# Designing a minibinder against a STAS domain

The target is a STAS domain-containing protein from Actinomycetes, possibly just one domain of the full protein. The site is a mostly helical surface with loops at its edge.

Target sequence: MDIVSDGNILVLHGAFDVRSTWEVRNAIYEHLEGRDDLVIDMTEVSTIDLTALRLLAVATRHAWLSGHHLTVRNPGPSVRRMAHLARLAHAIEVERVAASA

Starting binder, 81 residues: NKEDKELEKELKDVYKEVIKLLKEKKKDPKSKFSKESIKFQKSFFEIEYEYTKFFFKEGELSKKELEKQIKNFQKAAKRLQ

Modelled complex:
Amino acid sequence: MDIVSDGNILVLHGAFDVRSTWEVRNAIYEHLEGRDDLVIDMTEVSTIDLTALRLLAVATRHAWLSGHHLTVRNPGPSVRRMAHLARLAHAIEVERVAASA
Amino acid sequence: NKEDKELEKELKDVYKEVIKLLKEKKKDPKSKFSKESIKFQKSFFEIEYEYTKFFFKEGELSKKELEKQIKNFQKAAKRLQ
């Protein structure tokens, strides 16, 4: 897993699962300790497991309690389906696609 | 088998050490970690332990990958001392 930090955006590349969640957790905590809102860009994520989904849910709640937002950008259809099946869809905030006003 | 059980015990032992150290930080009024931060760190460590153990038992993690996770928990324990 490669993680690229671009301001308040973490871009994840590769498999987001039990093998990579430690690295993603560390990157998330570094940003949240800085008291910033955070975007997790999943455009280049190839696969996800329940370990990663639960970490996103926990991190989302932690950011909210600290006065910040953690949002997920560009989750794929499989990520959305797994979140619904795991009953985590409401625990993870997905970045809304901008629509014309 | 017996080697796998020894590694699983090592994982459990280091996980318990991390949780013990987090509890000590929660009780420390001079700790730089907020109660909310400690609570969510505990949740992350619980998730990491639960799924590392589960995937290793299912054959989805190798011994080398399990040993890497044990080292990650050991590093976390050092940071909490």
């Amino acid at each position: 897993m490669d993680i690229v930090s671009d301001g308040n955006i973490l871009v994840l590349h590769g498999a987001f699962d039990v093998r990579s969640t430690w690295e993603v957790r560390n990157a998330i905590y570094e940003h949240l300790e800085g008291r910033d809102d955070l975007v997790i860009d999943m455009t280049e994520v190839s696969t996800i497991d329940l370990t990663a989904l639960r970490l996103l849910a926990v991190a989302t709640r932690h950011a909210w309690l600290s006065g910040h937002h953690l949002t997920v950008r560009n989750p794929g259809p499989s990520v959305r389906r797994m979140a619904h099946l795991a009953r985590l869809a409401h625990a993870i905030e997905v970045e809304r696609v901008a629509a014309s006003a | 088998n017996k080697e796998d059980k020894e590694l699983e015990k090592e994982l459990k032992d280091v996980y318990k050490e991390v949780i013990k150290l987090l509890k000590e930080k929660k009780k420390d009024p001079k700790s730089k970690f907020s109660k909310e931060s400690i609570k969510f760190q505990k949740s992350f460590f619980e998730i990491e332990y639960e799924y590392t153990k589960f995937f290793f038992k299912e054959g989805e993690l190798s011994k080398k990958e399990l040993e890497k996770q044990i080292k990650n928990f050991q590093k976390a324990a050092k940071r909490l001392q």

The target offers nonpolar side chains such as V18, W22, L55 and V58, among polar ones such as R19, T21, D49, R54 and H62. The binder meets them with its second and third helices and the connecting loop. Everything said here about structures and binding is computed, not measured. Each candidate is made from the best design so far, called the parent, and every substitution is in the binder.

## 1. E36->L and Q69->L

Which binds more tightly, this candidate or the starting design? The candidate is predicted to, and it becomes the parent.

In helix 2, E36 only grazed target H62, whereas L36 lies against H62, L65 and S66, a patch that plausibly suits a nonpolar side chain. Position 69 remains marginal. Binder E48 also gains a hydrogen bond to target W22, and binder A76 settles against that ring. Neither substitution is tested alone.

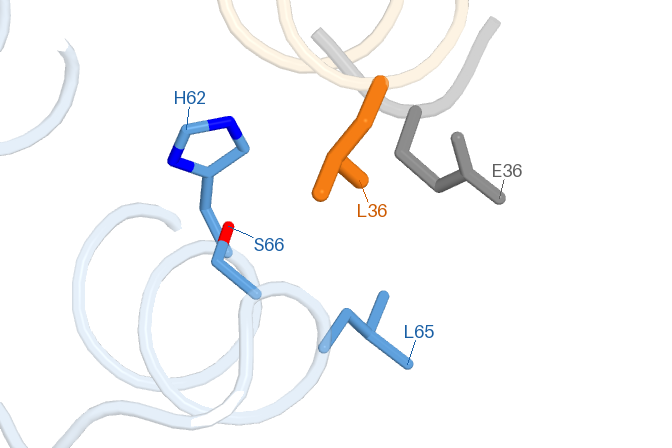
E36->L, with the old side chain gray, the new one orange, and target H62, L65 and S66 blue. In every panel, a dashed line is a polar contact in that particular model; the text counts only contacts that most of the models share.

## 2. F33->G and E65->D

Is this candidate stronger, weaker or unchanged? It is predicted to be much weaker.

F33 only brushed target Y29, and D65 keeps the salt bridge to target R19, so direct contacts explain little. Packing shifts along helix 2, where binder F40 loses target L55. Glycine may loosen the preceding loop.

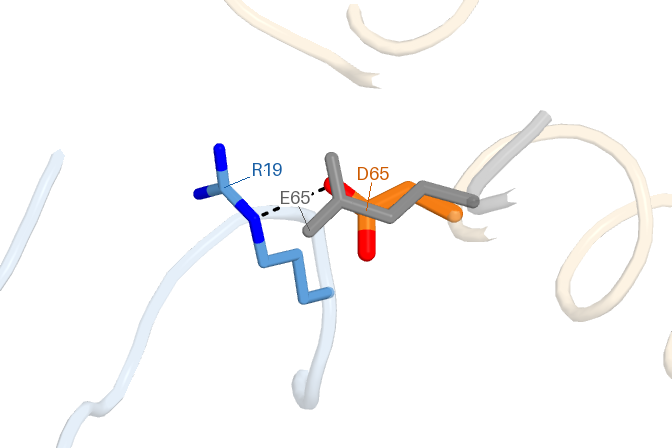
E65->D beside target R19.

## 3. L36->S, F45->W, T52->F and F73->K

Do these substitutions affect binding at all? Yes, predicted binding falls sharply.

In the parent, L36 covers target H62, L65 and S66, F45 and F73 meet target W22, and T52 skims target V18. The candidate cannot be placed reliably. Making two nonpolar contact residues polar is a possible cause, as is added bulk at the other two positions.

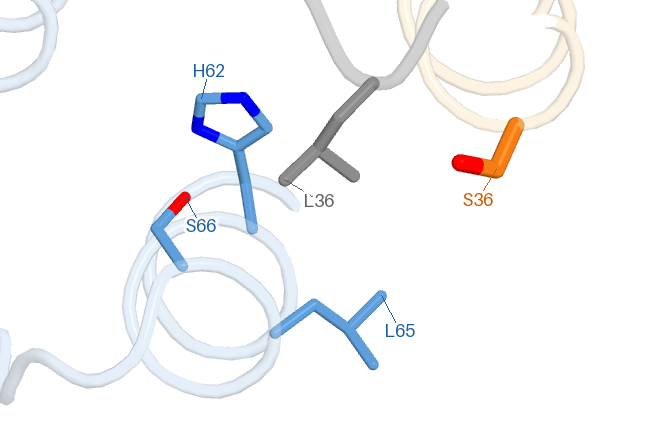
L36->S laid onto the parent's pose, with target H62, L65 and S66.

## 4. F44->L and L69->F

Between this candidate and the parent, which holds the target better? The parent, by a wide computed margin.

F44 spans target T21, W22 and R25, but leucine reaches only R25. F69 adds no firm contact, and binder E48 loses its hydrogen bond to target W22. The broad ring at position 44 probably fills space that leucine cannot.

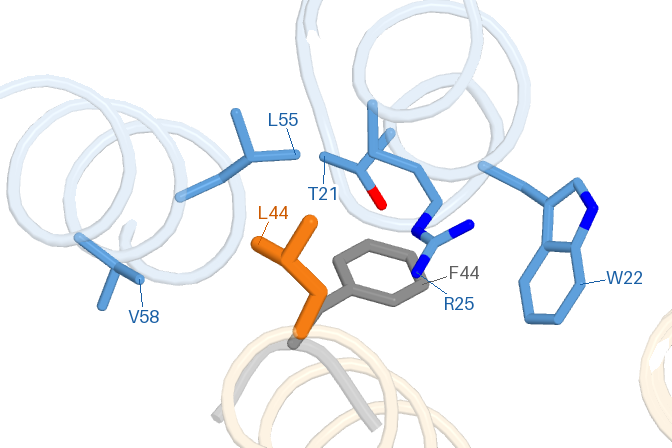
F44->L among target T21, W22, R25, L55 and V58.

## 5. F40->I, F44->A, E65->D and F73->W

Where does this set belong: gain, loss or no change? It is a large predicted loss.

No dependable binding arrangement emerges. The parent's F40 lies across target R25, Y29, L55, V58, A59 and H62, so shrinking both it and F44 likely hollows out the interface. The other substitutions alter partners of target R19 and W22 and may contribute.

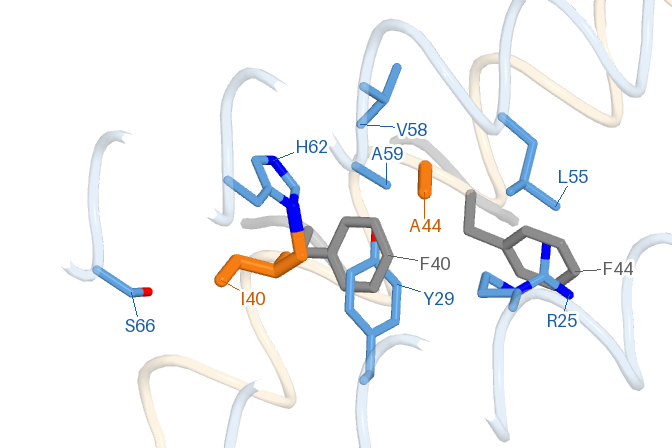
F40->I and F44->A, with target R25, Y29, L55, V58 and H62.

## 6. F44->E, F45->I, Y51->H and T52->Y

Does binding respond to these four? Yes, it is modelled as far weaker.

The parent's F44 and F45 rest on target W22, and its Y51 on target L50, T51 and R54. The candidate's placement is too uncertain to read contacts from, though burying a charge at position 44 would plausibly be costly.

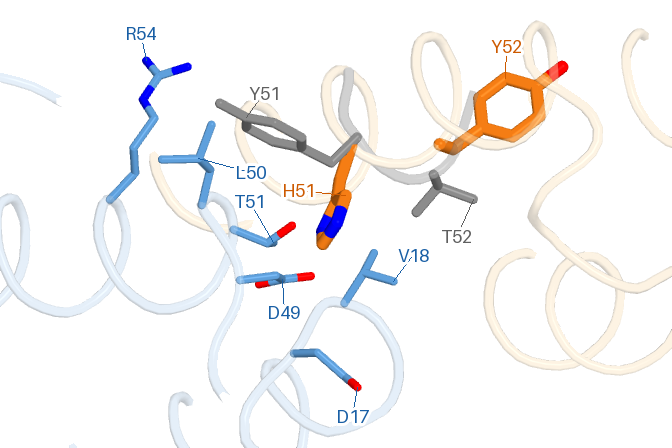
Y51->H and T52->Y laid onto the parent's pose, with target V18, L50, T51 and R54.

## 7. S37->Q, F44->E, F45->W and E65->Y

Which is the tighter binder, parent or candidate? The prediction strongly favors the parent.

The binder docks differently. Q37 lacks the serine's hydrogen bond to target Y29, W45 leaves target W22, and E44 moves to target V18. Position 65 trades its salt bridge with target R19 for a hydrogen bond to R54. Disrupting the aromatic pair may be what unseats the helix.

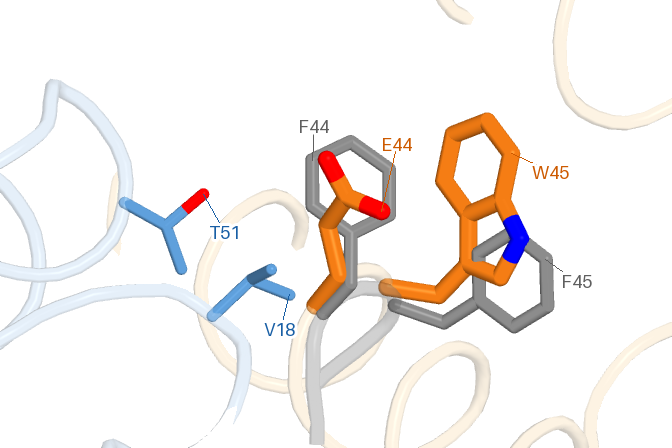
F44->E and F45->W near target V18 and T51, with the parent overlaid on the candidate's pose.

## 8. E48->Q

Would you call this substitution stronger, weaker or neutral? It is predicted to be stronger, and the candidate becomes the parent.

E48 hydrogen-bonded to target T21 and W22. Q48 keeps the T21 bond and still leans on W22, but its second bond now goes to the backbone of target V18. An amide can donate a hydrogen bond to a backbone carbonyl, which a carboxylate cannot, and it is cheaper to bury. That probably outweighs binder A76 losing touch with W22.

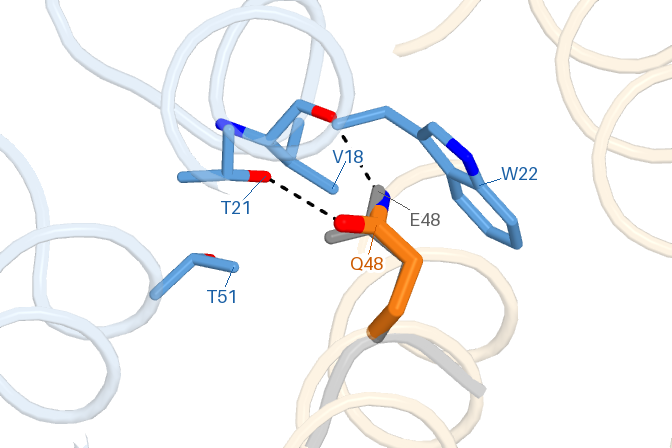
E48->Q with target V18, T21, W22 and T51.

## 9. F40->L and F55->S

Does this pair make any difference? Yes, it weakens predicted binding.

L40 keeps target V58 and H62 and picks up R61, but gives up R25, Y29, L55 and A59. S55 hardly reaches target V18, which the phenylalanine covered. Both smaller side chains appear to leave useful surface bare.

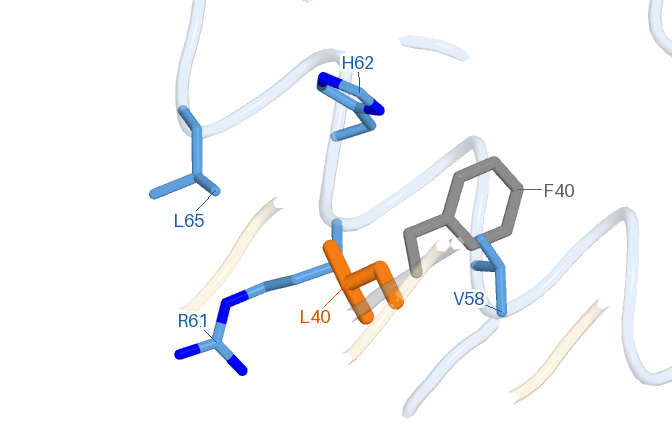
F40->L near target V58, R61, H62 and L65, with the parent overlaid on the candidate's pose.

## 10. K25->A, F55->Y, L69->Q and N72->Q

Does the parent or this candidate bind more tightly? The candidate is expected to, and all four substitutions carry forward.

Y55 keeps a ring against target V18 and adds a hydrogen bond to target D49. Glutamine, back at position 69, now hydrogen-bonds to target W22 and the V18 backbone, as it did not in the starting design. Q72 rests on W22 as asparagine did, and position 25 stays off the interface. Binder Q41 also gains a bond to target R25, and binder A76 regains W22. The new hydrogen bonds are a likely cause, but the credit cannot be divided.

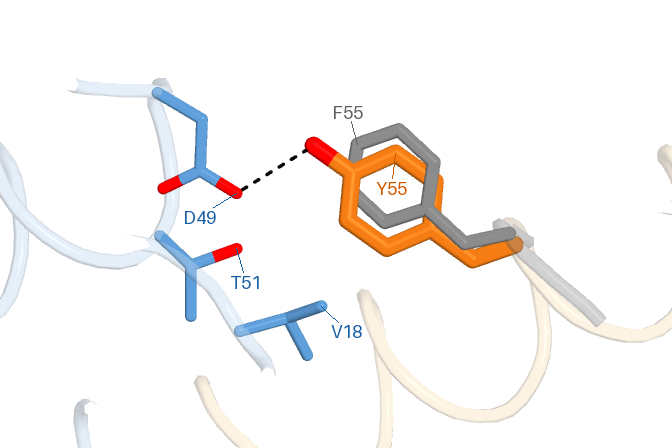
F55->Y with target V18, D49 and T51.

## 11. F40->M, E50->A, E60->D and F73->L

Is this a step up, down or sideways? Predicted binding goes down.

M40 holds only target V58 and H62, losing Y29, L55 and A59, while A50 cannot form the salt bridge to target R54. D60 preserves the backbone hydrogen bond to target R19, and L73 still meets target W22, so suspicion falls on the first two substitutions.

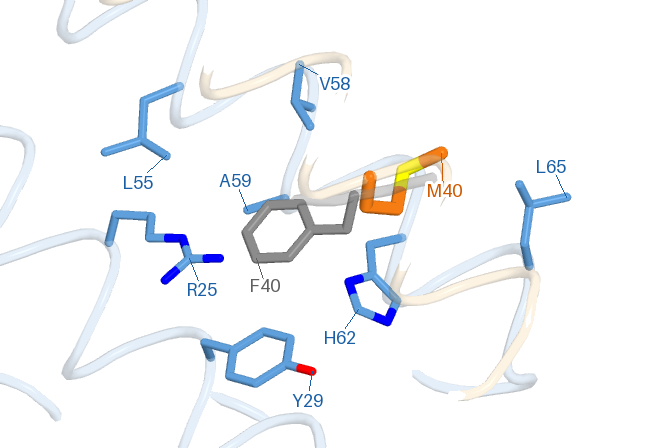
F40->M with target Y29, L55, V58, A59 and H62.

## 12. K39->Q and S43->E

Do these two do anything to binding? Not really; they are predicted to be neutral, and the parent stays.

Position 39 has no lasting target contact either way. E43 keeps the serine's contact with target V58 and adds a salt bridge to target R61. An exposed ion pair may only just repay the cost of displacing water.

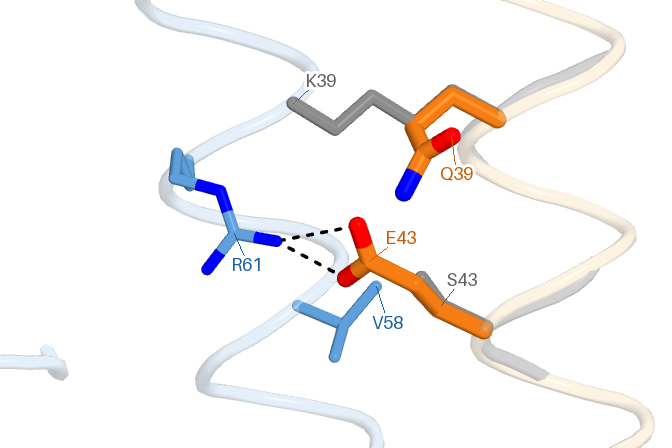
S43->E and K39->Q, with target V58 and R61.

## 13. K53->L

Which binds better, the leucine candidate or the parent? Neither; they look equivalent in the prediction, so the parent is kept.

Although position 53 lies on helix 2, neither side chain steadily engages the target, which presumably explains the indifference.

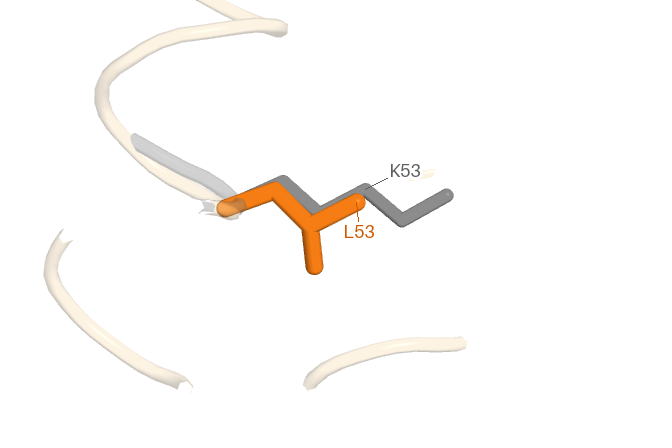
K53->L, with no target residue near enough to draw.

## 14. L36->Y and F40->M

Should this pair be classed as stronger, weaker or the same? It is computed to be far weaker.

The binder shifts, and both positions abandon the patch around target H62. M40 ends up against target R19, which Y36 just grazes. Methionine at position 40 caused no such move in candidate 11, so the bulky tyrosine, or the combination, may be responsible.

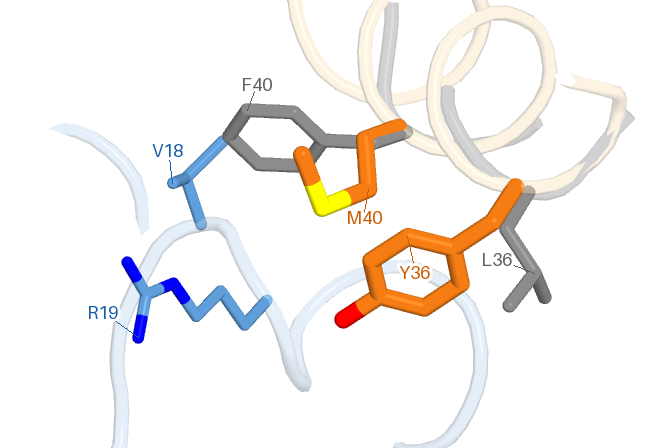
F40->M and L36->Y near target V18 and R19, with the parent overlaid on the candidate's pose.

## 15. K16->E and K39->Q

Does replacing these lysines change binding? Not appreciably in the prediction, and the parent remains.

Position 16 in helix 1 and position 39 in helix 2 make no stable target contact before or after. A more negative binder seems to gain nothing here, despite the site's arginines.

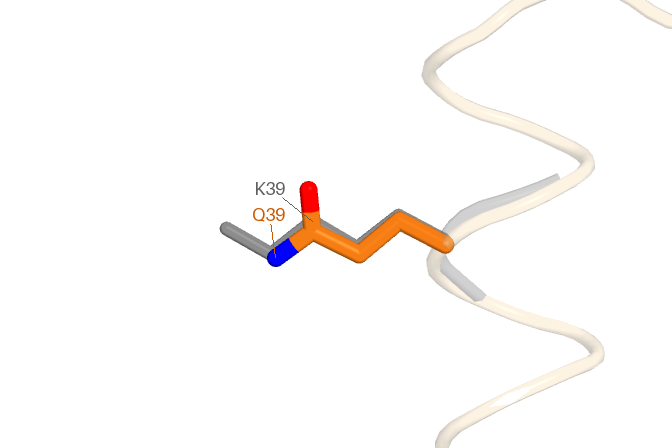
K39->Q, with no target residue near enough to draw.

## 16. S37->L, Y51->W, E65->T and Q72->V

Set beside the parent, is this candidate the tighter of the two? No, the parent is predicted to be much tighter.

The candidate finds no trustworthy placement. Leucine cannot make the serine's hydrogen bond to target Y29, nor threonine the salt bridge to target R19. Tryptophan may crowd target L50, T51 and R54, and valine alters a partner of target W22. Any of these could matter.

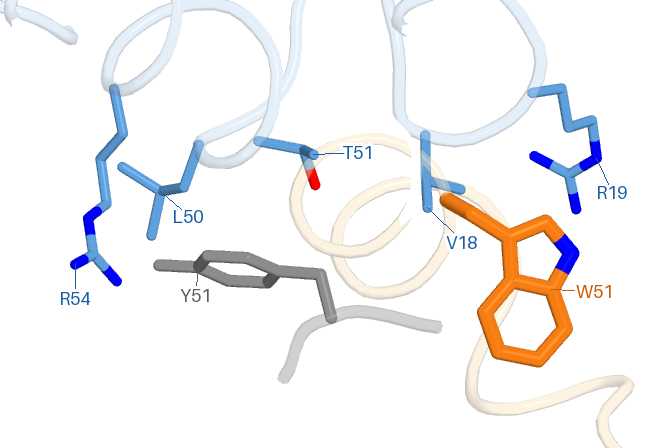
Y51->W laid onto the parent's pose, with target L50, T51 and R54.

## 17. F33->M, Q48->I, E50->D and Y51->Q

Tighter, looser or no different? The modelled binding is looser.

I48 still touches target W22 but forfeits the hydrogen bonds to V18 and T21. The shorter D50 loses the salt bridge to target R54, and Q51 retains only target T51 of the tyrosine's three partners. Position 33 stays peripheral. These losses may well add up.

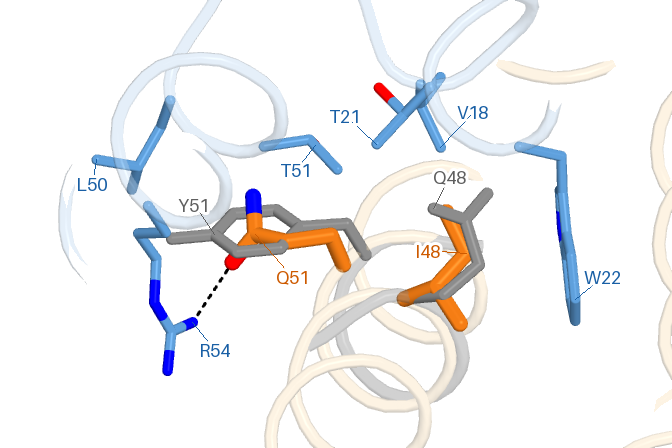
Y51->Q and Q48->I, with target V18, T21, W22, L50, T51 and R54.

## 18. F40->Q, F45->Y, L61->E and Q69->Y

Do these substitutions move binding either way? Yes, they greatly weaken it in the prediction.

The binder sits differently, with Q40 beside target R19 and W22, away from the phenylalanine's patch. The other three positions lose their hold on target V18, R19 and W22. A polar residue at position 40 probably suits the old patch poorly, though it is only one of four changes.

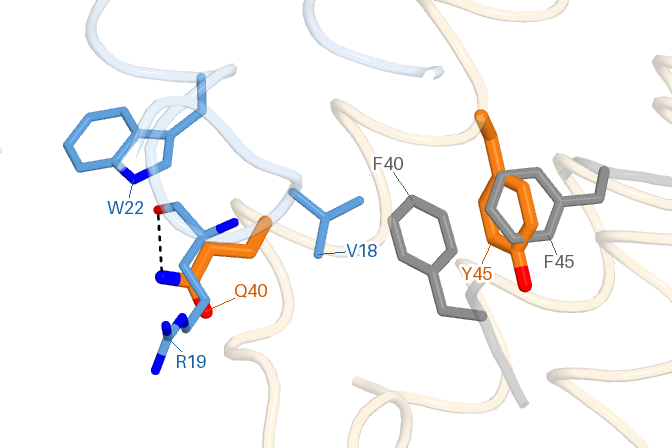
F40->Q and F45->Y near target V18, R19 and W22, with the parent overlaid on the candidate's pose.

## 19. I47->Q

Which grips more tightly, the glutamine candidate or the parent? The parent, by a large predicted margin.

I47 nestles against target T51 and R54, whereas glutamine keeps only R54. Binder E50 also loses its salt bridge to R54, and binder F40 loses target L55. This substitution acts alone, suggesting that the branched nonpolar side chain helps seat the whole helix.

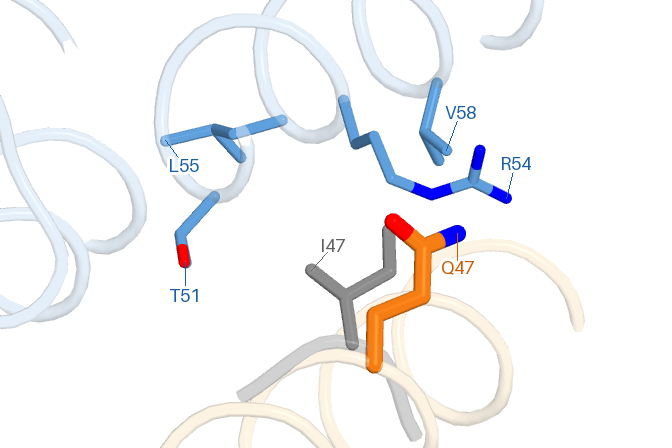
I47->Q with target T51, R54, L55 and V58.

## What this target wants from a binder

The best design is candidate 10, predicted to bind far better than the start and with a confidently modelled interface. It carries K25->A, E36->L, E48->Q, F55->Y and N72->Q.

Final sequence: NKEDKELEKELKDVYKEVIKLLKEAKKDPKSKFSKLSIKFQKSFFEIQYEYTKFYFKEGELSKKELEKQIKQFQKAAKRLQ

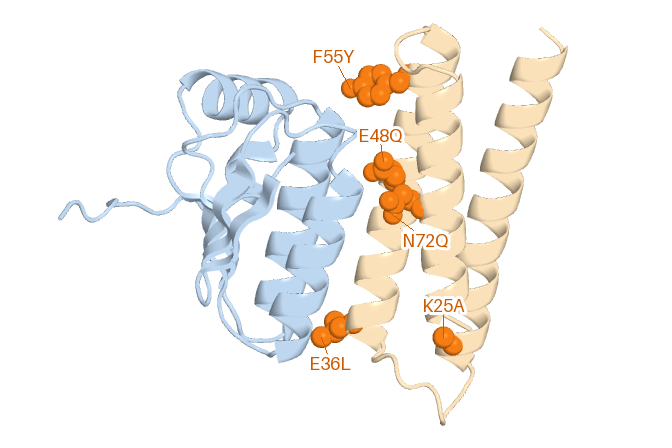
The final complex, with the target pale blue, the binder pale orange and side chains that differ from the start as orange spheres.

The predictions favor a nonpolar stripe along binder helix 2: leucine at 36, phenylalanines at 40 and 44, isoleucine at 47 and a tyrosine ring at 51. Binder F45 and F73 add packing around target W22. Of these, only position 47 is tested alone.

Beside that stripe, they favor neutral hydrogen-bonding groups, most clearly glutamine at 48 for target T21 and the V18 backbone. Glutamine at 69 and tyrosine at 55 have support as part of a group. The best design also keeps binder S37 bonded to target Y29, and glutamates at 50 and 65 paired with target R54 and R19.

The predictions disfavor candidates that shrink the central rings, make the stripe polar or put larger rings at 36 or 51. The charge changes tried at binder positions 16, 39, 43 and 53 leave predicted binding about the same, even when they add a salt bridge.